# Substitutions in a minibinder against bacterial 3-dehydroquinate dehydratase

The target is bacterial 3-dehydroquinate dehydratase.

Target sequence: MATSRPRVAVIHGPNLNLLGTREPEVYGTLTLAELDASLIALGDELSVDVECQQRNSEGAIIDLLHAARGRVGGVIINPGGYTHTSVAIHDAIKAIAVPTVEVHLSNTYQREAFRQRSLTAAACVGAIIGLGAASYHLALRHLAALLRAPQA

Starting binder sequence: MELAFIPVIDEEEGRIEYRIFNVPEELADSDDIDELYRNARGVFRFFVPAGEEAKYERRLRIIIAALDDLAGMSNEEVAAKIDGARLREYER

Modelled complex:
Amino acid sequence: MATSRPRVAVIHGPNLNLLGTREPEVYGTLTLAELDASLIALGDELSVDVECQQRNSEGAIIDLLHAARGRVGGVIINPGGYTHTSVAIHDAIKAIAVPTVEVHLSNTYQREAFRQRSLTAAACVGAIIGLGAASYHLALRHLAALLRAPQA
Amino acid sequence: MELAFIPVIDEEEGRIEYRIFNVPEELADSDDIDELYRNARGVFRFFVPAGEEAKYERRLRIIIAALDDLAGMSNEEVAAKIDGARLREYER
């Protein structure tokens, strides 16, 4: 019945607005704007509308998740440091009942020990970690394929 | 590079997590998770309710396609690695 393209929300967590200007050995030189443009372009190739937003606070991320409820068919989220601490974001992902993929640019398991546990991944359908921008691109390909499949 | 497959059974949540590591070829059969994380160029985590693997086949096919892109493995090779990995269980 619906003929509009499915929509995927990309939510970038804390400090990702600084991508391309900090820690190039960890994150490379890609800017957030370039990452977002690449996701929108890939979405067009996959016939998926992609919207990208970045927030630094837990509450603002939760507000974005709530705004996605009933409006998008998938979420890609990089919760940043909140990955390891935020029950509230975990619960928000569960509550909106939208298929969600957690992503990380770097391999968080090769960094500080406190980054080796994700509290938010359990609310997601999966996680893709440590492939740079490809983490996001693969998440989008996964969600696009999931959403384009006719019927159940 | 090659794929190492570690199934993790989550009895509390009633599901299987497949942890899939893109690692140097000499580590493909490693069961040392810390070693795999230290050497991985990409980690995938994919959650399937236990006993419902066939129901989630489409998700598995999408993951297999992504793994094939990373490792150059056929779908049959990936399936064989997943079947072999299911004989090993790891505590959460």

Nothing here is measured in a laboratory: every structure and outcome is a computed prediction.

## Phe44Ile + Ala66Leu

Binder Phe44, on strand 3, rests against target Ile128, Leu131 and Leu138, while binder Ala66, on helix 2, hardly reaches Leu138. Does Phe44Ile + Ala66Leu undermine the starting design's predicted binding?

Result: No, it builds on it, and this mutant becomes the current lead. Ile44 keeps only target Ile128, but Leu66 now packs against target Leu138. The longer leucine probably adds enough hydrophobic contact to outweigh the lost ring.

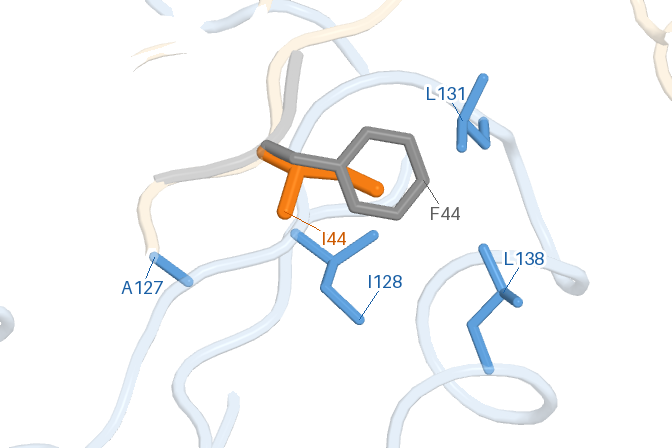
Phe44Ile beside target Ile128, Leu131 and Leu138, with the old side chain gray, the new one orange and target residues blue. Each close-up shows one of several predicted models, with close polar atoms joined by dashes; a bond that most other predictions lack is treated as absent in the text.

## Val43Ala + Phe46Asp + Asp83Asn

On binder strand 3, Val43 pairs its backbone with target Ile129, and Phe46 grazes target Val125, Gly126 and His142. Binder Asp83, on helix 3, makes no lasting contact. Following these substitutions, how does the binder compare with the current lead?

Result: It is predicted to bind far worse, and cannot be placed reliably on the target. A charged aspartate may be costly to bury, though the other changes could contribute.

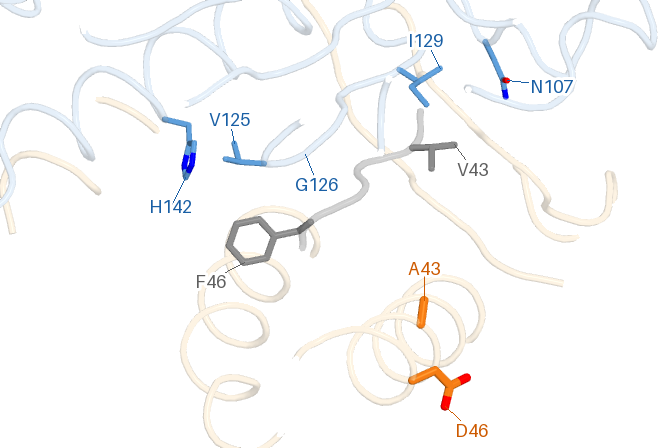
Val43Ala + Phe46Asp, overlaid on the earlier pose, near target Val125, Gly126, Ile129 and His142.

## Ile44Phe + Lys55Glu + Leu70Phe

Binder Ile44 touches target Ile128, while Lys55 and Leu70, on binder helix 2, have no consistent partners. What does Ile44Phe + Lys55Glu + Leu70Phe do to binding?

Result: It greatly strengthens predicted binding, and all three substitutions carry forward. Phe44 regains target Leu131 and Leu138, and Phe70 meets those same leucines. Binder Arg58 gains a hydrogen bond to the backbone of target Leu146, and binder Ile62 settles against target His142 and Ala145. The rings probably cover one hydrophobic patch together, while Glu55 stays out of contact.

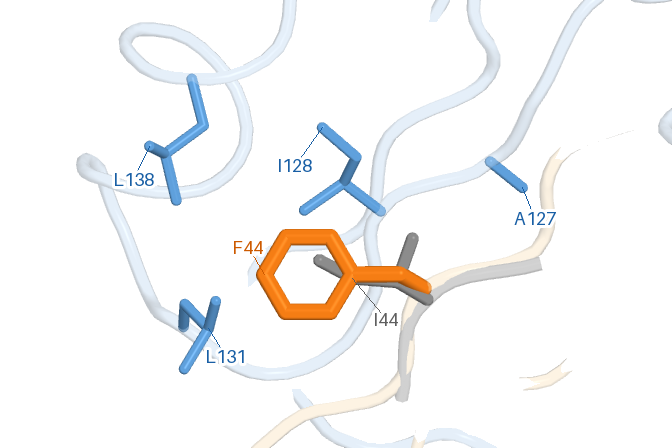
Ile44Phe beside target Ile128, Leu131 and Leu138.

## Asp34Val + Ala40Gln

Asp34, on binder helix 1, has no steady partner. Ala40, in the following loop, hydrogen-bonds through its backbone to target Asn107 and Gln110. Would this mutant bind less well than the current lead?

Result: Yes, far less well in the prediction, which finds no dependable arrangement of the complex. Glutamine may crowd a closely fitting loop, or valine may unsettle the helix.

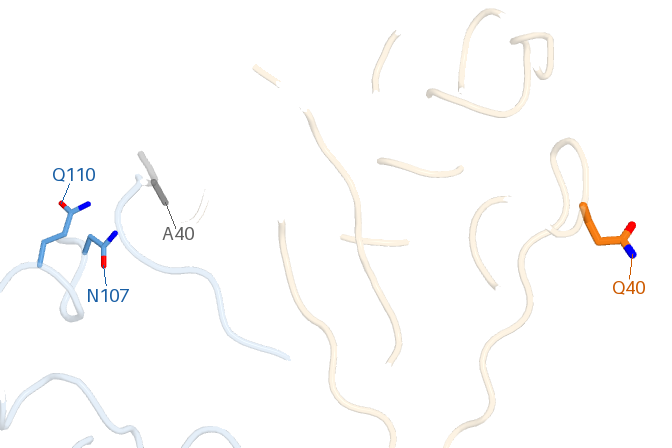
Ala40Gln, overlaid on the earlier pose, near target Asn107 and Gln110.

## Tyr37Phe + Phe44Tyr

Tyr37, on binder helix 1, lies against target Tyr109 and hydrogen-bonds through its backbone to target Gln110. Binder Phe44 covers target Ile128, Leu131 and Leu138. Is this pair affinity-enhancing, affinity-reducing or affinity-neutral?

Result: Affinity-reducing, as computed. Phe37 still meets Tyr109, with its backbone bond now going to target Asn107, and Tyr44 keeps the same partners. The contacts explain little, although a hydroxyl at position 44 may sit poorly among hydrophobic side chains.

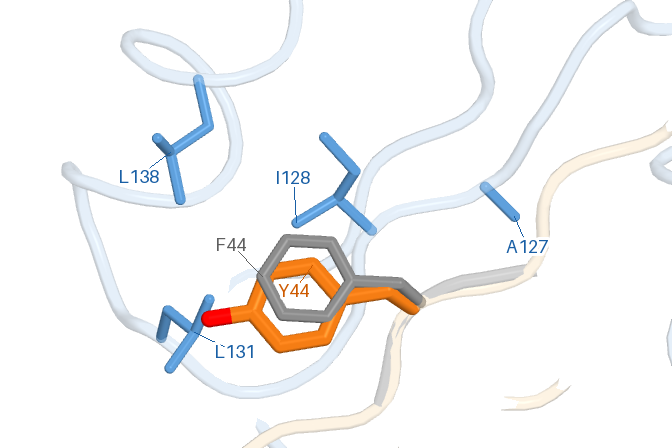
Phe44Tyr beside target Ile128, Leu131 and Leu138.

## Glu13Ala + Arg58Pro

Glu13, in a binder loop, forms a salt bridge with target Lys94. Arg58, on binder helix 2, hydrogen-bonds to the backbone of target Leu146. Does Glu13Ala + Arg58Pro undermine what the current lead does well?

Result: Yes, it severely undermines predicted binding. Both interactions vanish, and binder Ile62 leaves target His142 and Leu146, despite new packing elsewhere, such as binder Ile63 against His142. Proline cannot donate a backbone hydrogen bond and may distort the helix.

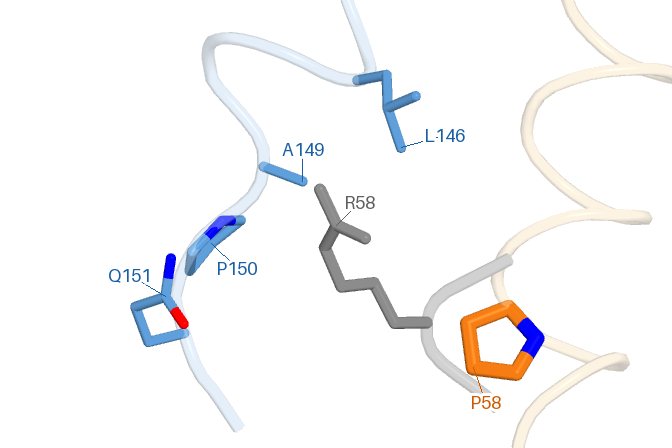
Arg58Pro near target Leu146, Ala149, Pro150 and Gln151.

## Phe46Gln + Ile62Ser + Leu66Ile

Binder Phe46, Ile62 and Leu66 all touch His142 on a target helix. From helix 2, Ile62 also reaches target Ala145 and Leu146, and Leu66 reaches target Leu138. Following these substitutions, how does binding compare with the current lead's?

Result: It is predicted to be far worse, with no trustworthy placement of the binder. Polar glutamine and small serine probably strip away the hydrophobic surface facing this target helix.

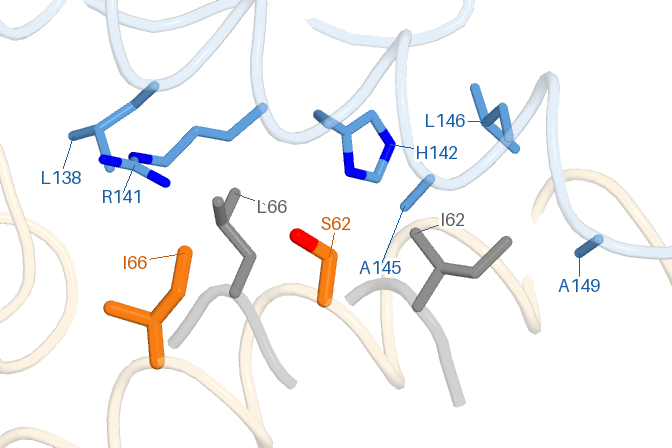
Ile62Ser + Leu66Ile, overlaid on the earlier pose, near target Leu138, His142, Ala145 and Leu146.

## Phe46His + Phe70Val

Binder Phe46 leans on target His142, and binder Phe70 covers target Leu131 and Leu138. What does Phe46His + Phe70Val do to binding?

Result: It sharply weakens modelled binding. The binder shifts, His46 hydrogen-bonds to the backbone of target Val125, and Val70 only brushes Leu138. Binder Phe44 also loses Leu138, and binder Arg58 and Ile62 give up contacts along the target helix. The new polar bond apparently cannot repay the lost packing.

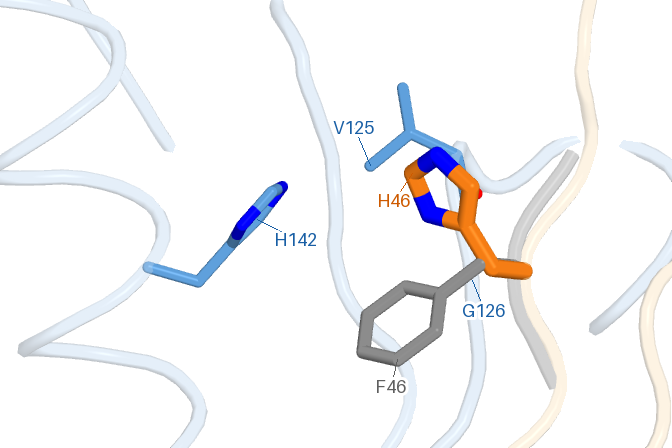
Phe46His near target Val125, Gly126 and His142.

## Ile33Val + Asn75Glu

Neither Ile33, on binder helix 1, nor Asn75, on binder helix 3, touches the target consistently. Would this mutant bind less well than the current lead?

Result: No, it is predicted to bind better, and it becomes the current lead. Neither new residue makes steady contact, but binder Arg58 now packs against target Ala149, and binder Arg59 against target Val125. The effect may be indirect; the contacts do not show how it arises.

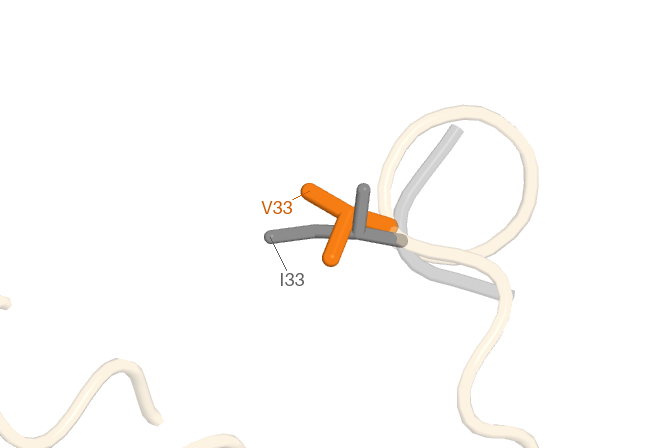
Ile33Val, with no target residue near enough to draw.

## Arg15Phe + Phe47Ile + Arg58Met

Arg15, on binder strand 2, hydrogen-bonds to the target backbone at Ala122, as binder Arg58 does at Leu146 and Ala149. Phe47, on binder strand 3, covers target Ala121, Ala122, Val125 and Gly126 and pairs backbones with Val125. Do these substitutions undermine the current lead's hold?

Result: Yes, the predicted loss is large. Phe15 disengages, Ile47 only skims Ala121 and Ala122, and Met58 just reaches target Pro150. Neither arginine replacement has a side chain that donates hydrogen bonds, which probably compounds the loss of the ring.

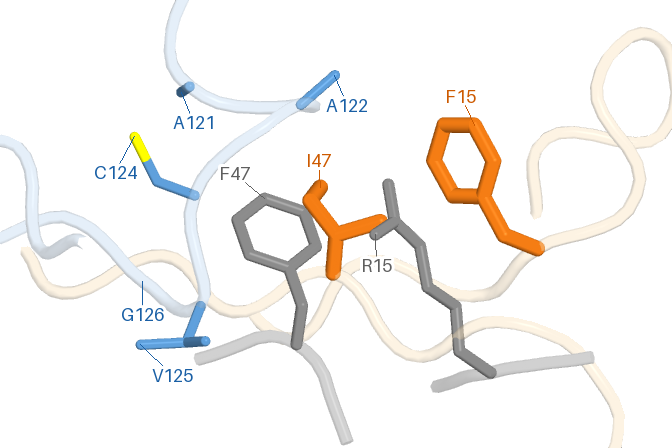
Arg15Phe + Phe47Ile near target Ala121, Ala122, Val125 and Gly126.

## Phe47Met + Arg59Ile

Binder Phe47 spans target Ala121, Ala122, Val125 and Gly126, and Arg59, on binder helix 2, also touches Val125. Following Phe47Met + Arg59Ile, how does the binder compare with the current lead?

Result: It is expected to bind far worse. Met47 retains the backbone pairing but packs only against Val125, while Ile59 meets target His142. Binder Arg15 and Arg58 lose their hydrogen bonds, although some packing appears elsewhere. Flexible methionine may be a poor substitute for a broad, flat ring.

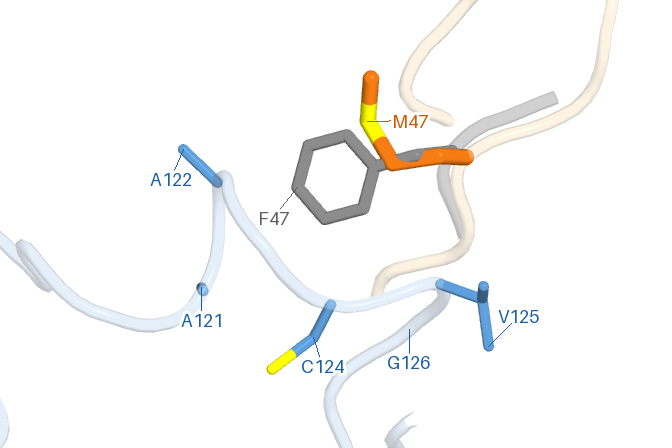
Phe47Met near target Ala121, Ala122, Val125 and Gly126.

## Arg38Leu + Phe47Ala

Arg38, on binder helix 1, hydrogen-bonds through its backbone to target Gln110, and binder Phe47 covers the patch around target Val125. What does Arg38Leu + Phe47Ala do to binding?

Result: It greatly weakens predicted binding and leaves the binder's position uncertain. Leucine could in principle keep a backbone bond, so removing the ring is the likelier cause.

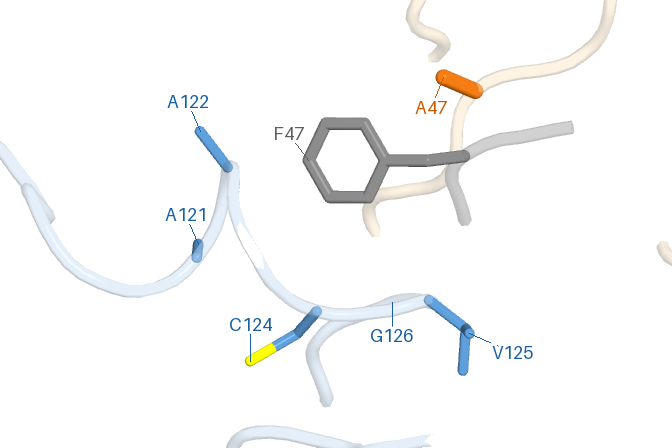
Phe47Ala, overlaid on the earlier pose, near target Ala121, Ala122, Val125 and Gly126.

## Tyr37Ile + Gly42Asn + Arg45Val

Binder Tyr37 meets target Tyr109, and its backbone bonds to target Asn107 and Gln110. On binder strand 3, Gly42 grazes target Ile129, Gly130 and Leu131, while Arg45 pairs backbones with target Ala127 and touches Ile129. Would this mutant bind less well than the current lead?

Result: Yes, far less well, as modelled. Ile37 loses the Asn107 bond, Asn42 meets Leu131, and Val45 keeps its pairing but packs against Ala127 instead. Binder Phe46, Phe47 and Arg58 also lose contacts, suggesting that the disturbance spreads along the interface.

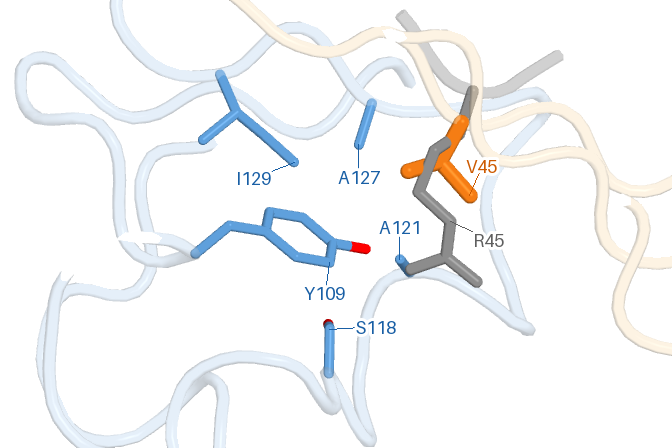
Arg45Val near target Tyr109, Ala127 and Ile129.

## Tyr37Thr + Gly42Val + Arg59Gln

Binder Tyr37 rests on target Tyr109, binder Gly42 skims target Ile129 through Leu131, and binder Arg59 touches target Val125. Is this combination affinity-enhancing, affinity-reducing or affinity-neutral?

Result: Strongly affinity-reducing in the prediction, with no reliable complex to inspect. Threonine may offer Tyr109 too little surface, and branched valine may crowd the space beside position 42.

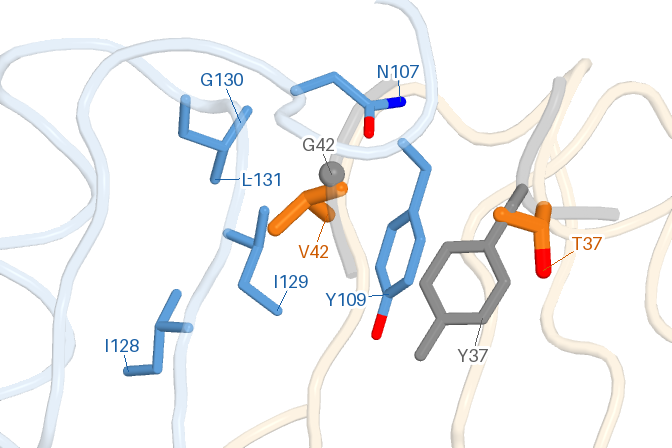
Tyr37Thr + Gly42Val near target Asn107, Tyr109, Ile129, Gly130 and Leu131.

## Arg41Gly + Gly42Ala + Arg86Glu

On binder strand 3, Arg41 and Gly42 lightly touch the target around Gly130 and Leu131. Arg86, on binder helix 3, has no regular partner. Do these substitutions undermine what the current lead does well?

Result: No, the mutant keeps pace in predicted binding, though it is not carried forward. Gly41 grazes Gly130 and Ala42 packs against Leu131, while binder Phe47 loses target Gly126 and binder Arg58 loses target Ala149. There seems to be room for a methyl group at position 42.

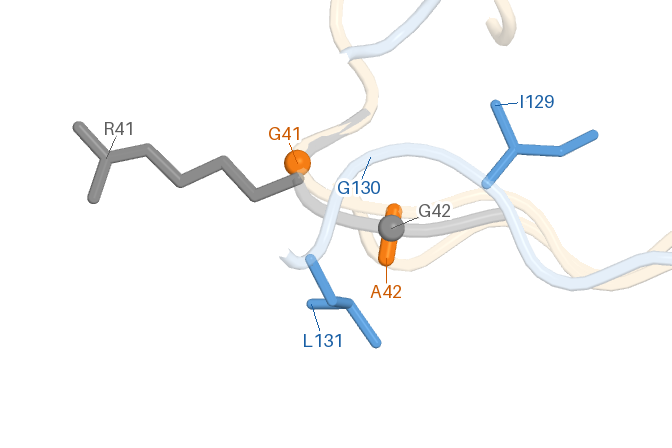
Arg41Gly + Gly42Ala near target Ile129, Gly130 and Leu131.

## Phe44Arg + Phe46Tyr

Binder Phe44 sits against target Ile128, Leu131 and Leu138, and binder Phe46 against target His142. Following Phe44Arg + Phe46Tyr, how does the binder compare with the current lead?

Result: It is predicted to bind far worse, and no convincing docking emerges. Arginine probably brings an unpaired charge into the hydrophobic patch, and the tyrosine hydroxyl may add to the cost.

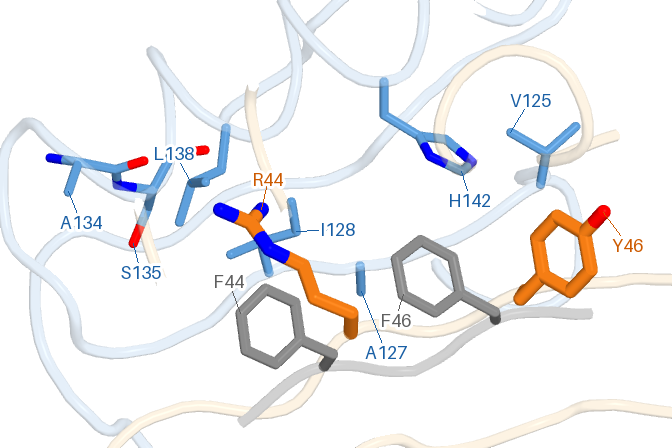
Phe44Arg + Phe46Tyr, overlaid on the earlier pose, near target Val125, Ile128, Leu138 and His142.

## The best design and what the predictions favor

The best design is the starting binder with Ile33Val + Lys55Glu + Ala66Leu + Leu70Phe + Asn75Glu. It is predicted to bind far better than the start, and its interface is modelled with confidence.

Final binder sequence: MELAFIPVIDEEEGRIEYRIFNVPEELADSDDVDELYRNARGVFRFFVPAGEEAEYERRLRIIIALLDDFAGMSEEEVAAKIDGARLREYER

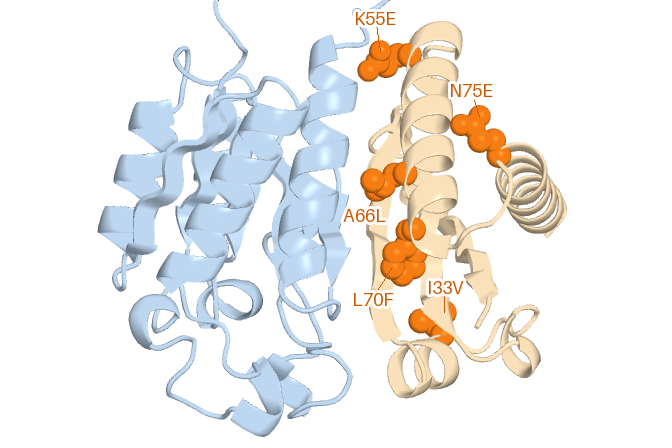
The final complex, with the target pale blue, the binder pale orange and side chains that differ from the start as orange spheres.

Every mutant combines substitutions, so preferences at single positions are inferences. The predictions favor a binder strand that pairs with the target backbone, joining binder Val43, Arg45 and Phe47 to target Ile129, Ala127 and Val125. Along it they favor phenylalanine at 44 for target Ile128, Leu131 and Leu138, at 46 for target His142, and at 47 for the patch around target Ala122 and Val125.

On binder helix 2, they favor substantial hydrophobic side chains: Ile62 and Leu66 along the target helix, and Phe70 against target Leu131 and Leu138. At the edges, binder Arg15 and Arg58 supply hydrogen bonds to the target backbone. Binder Tyr37 packs against target Tyr109, while its backbone and that of the small binder Ala40 engage target Asn107 and Gln110.

The predictions argue against polar or charged replacements in the hydrophobic center, non-aromatic residues at binder position 47, proline in helix 2, and side chains bulkier than alanine at binder positions 40 and 42.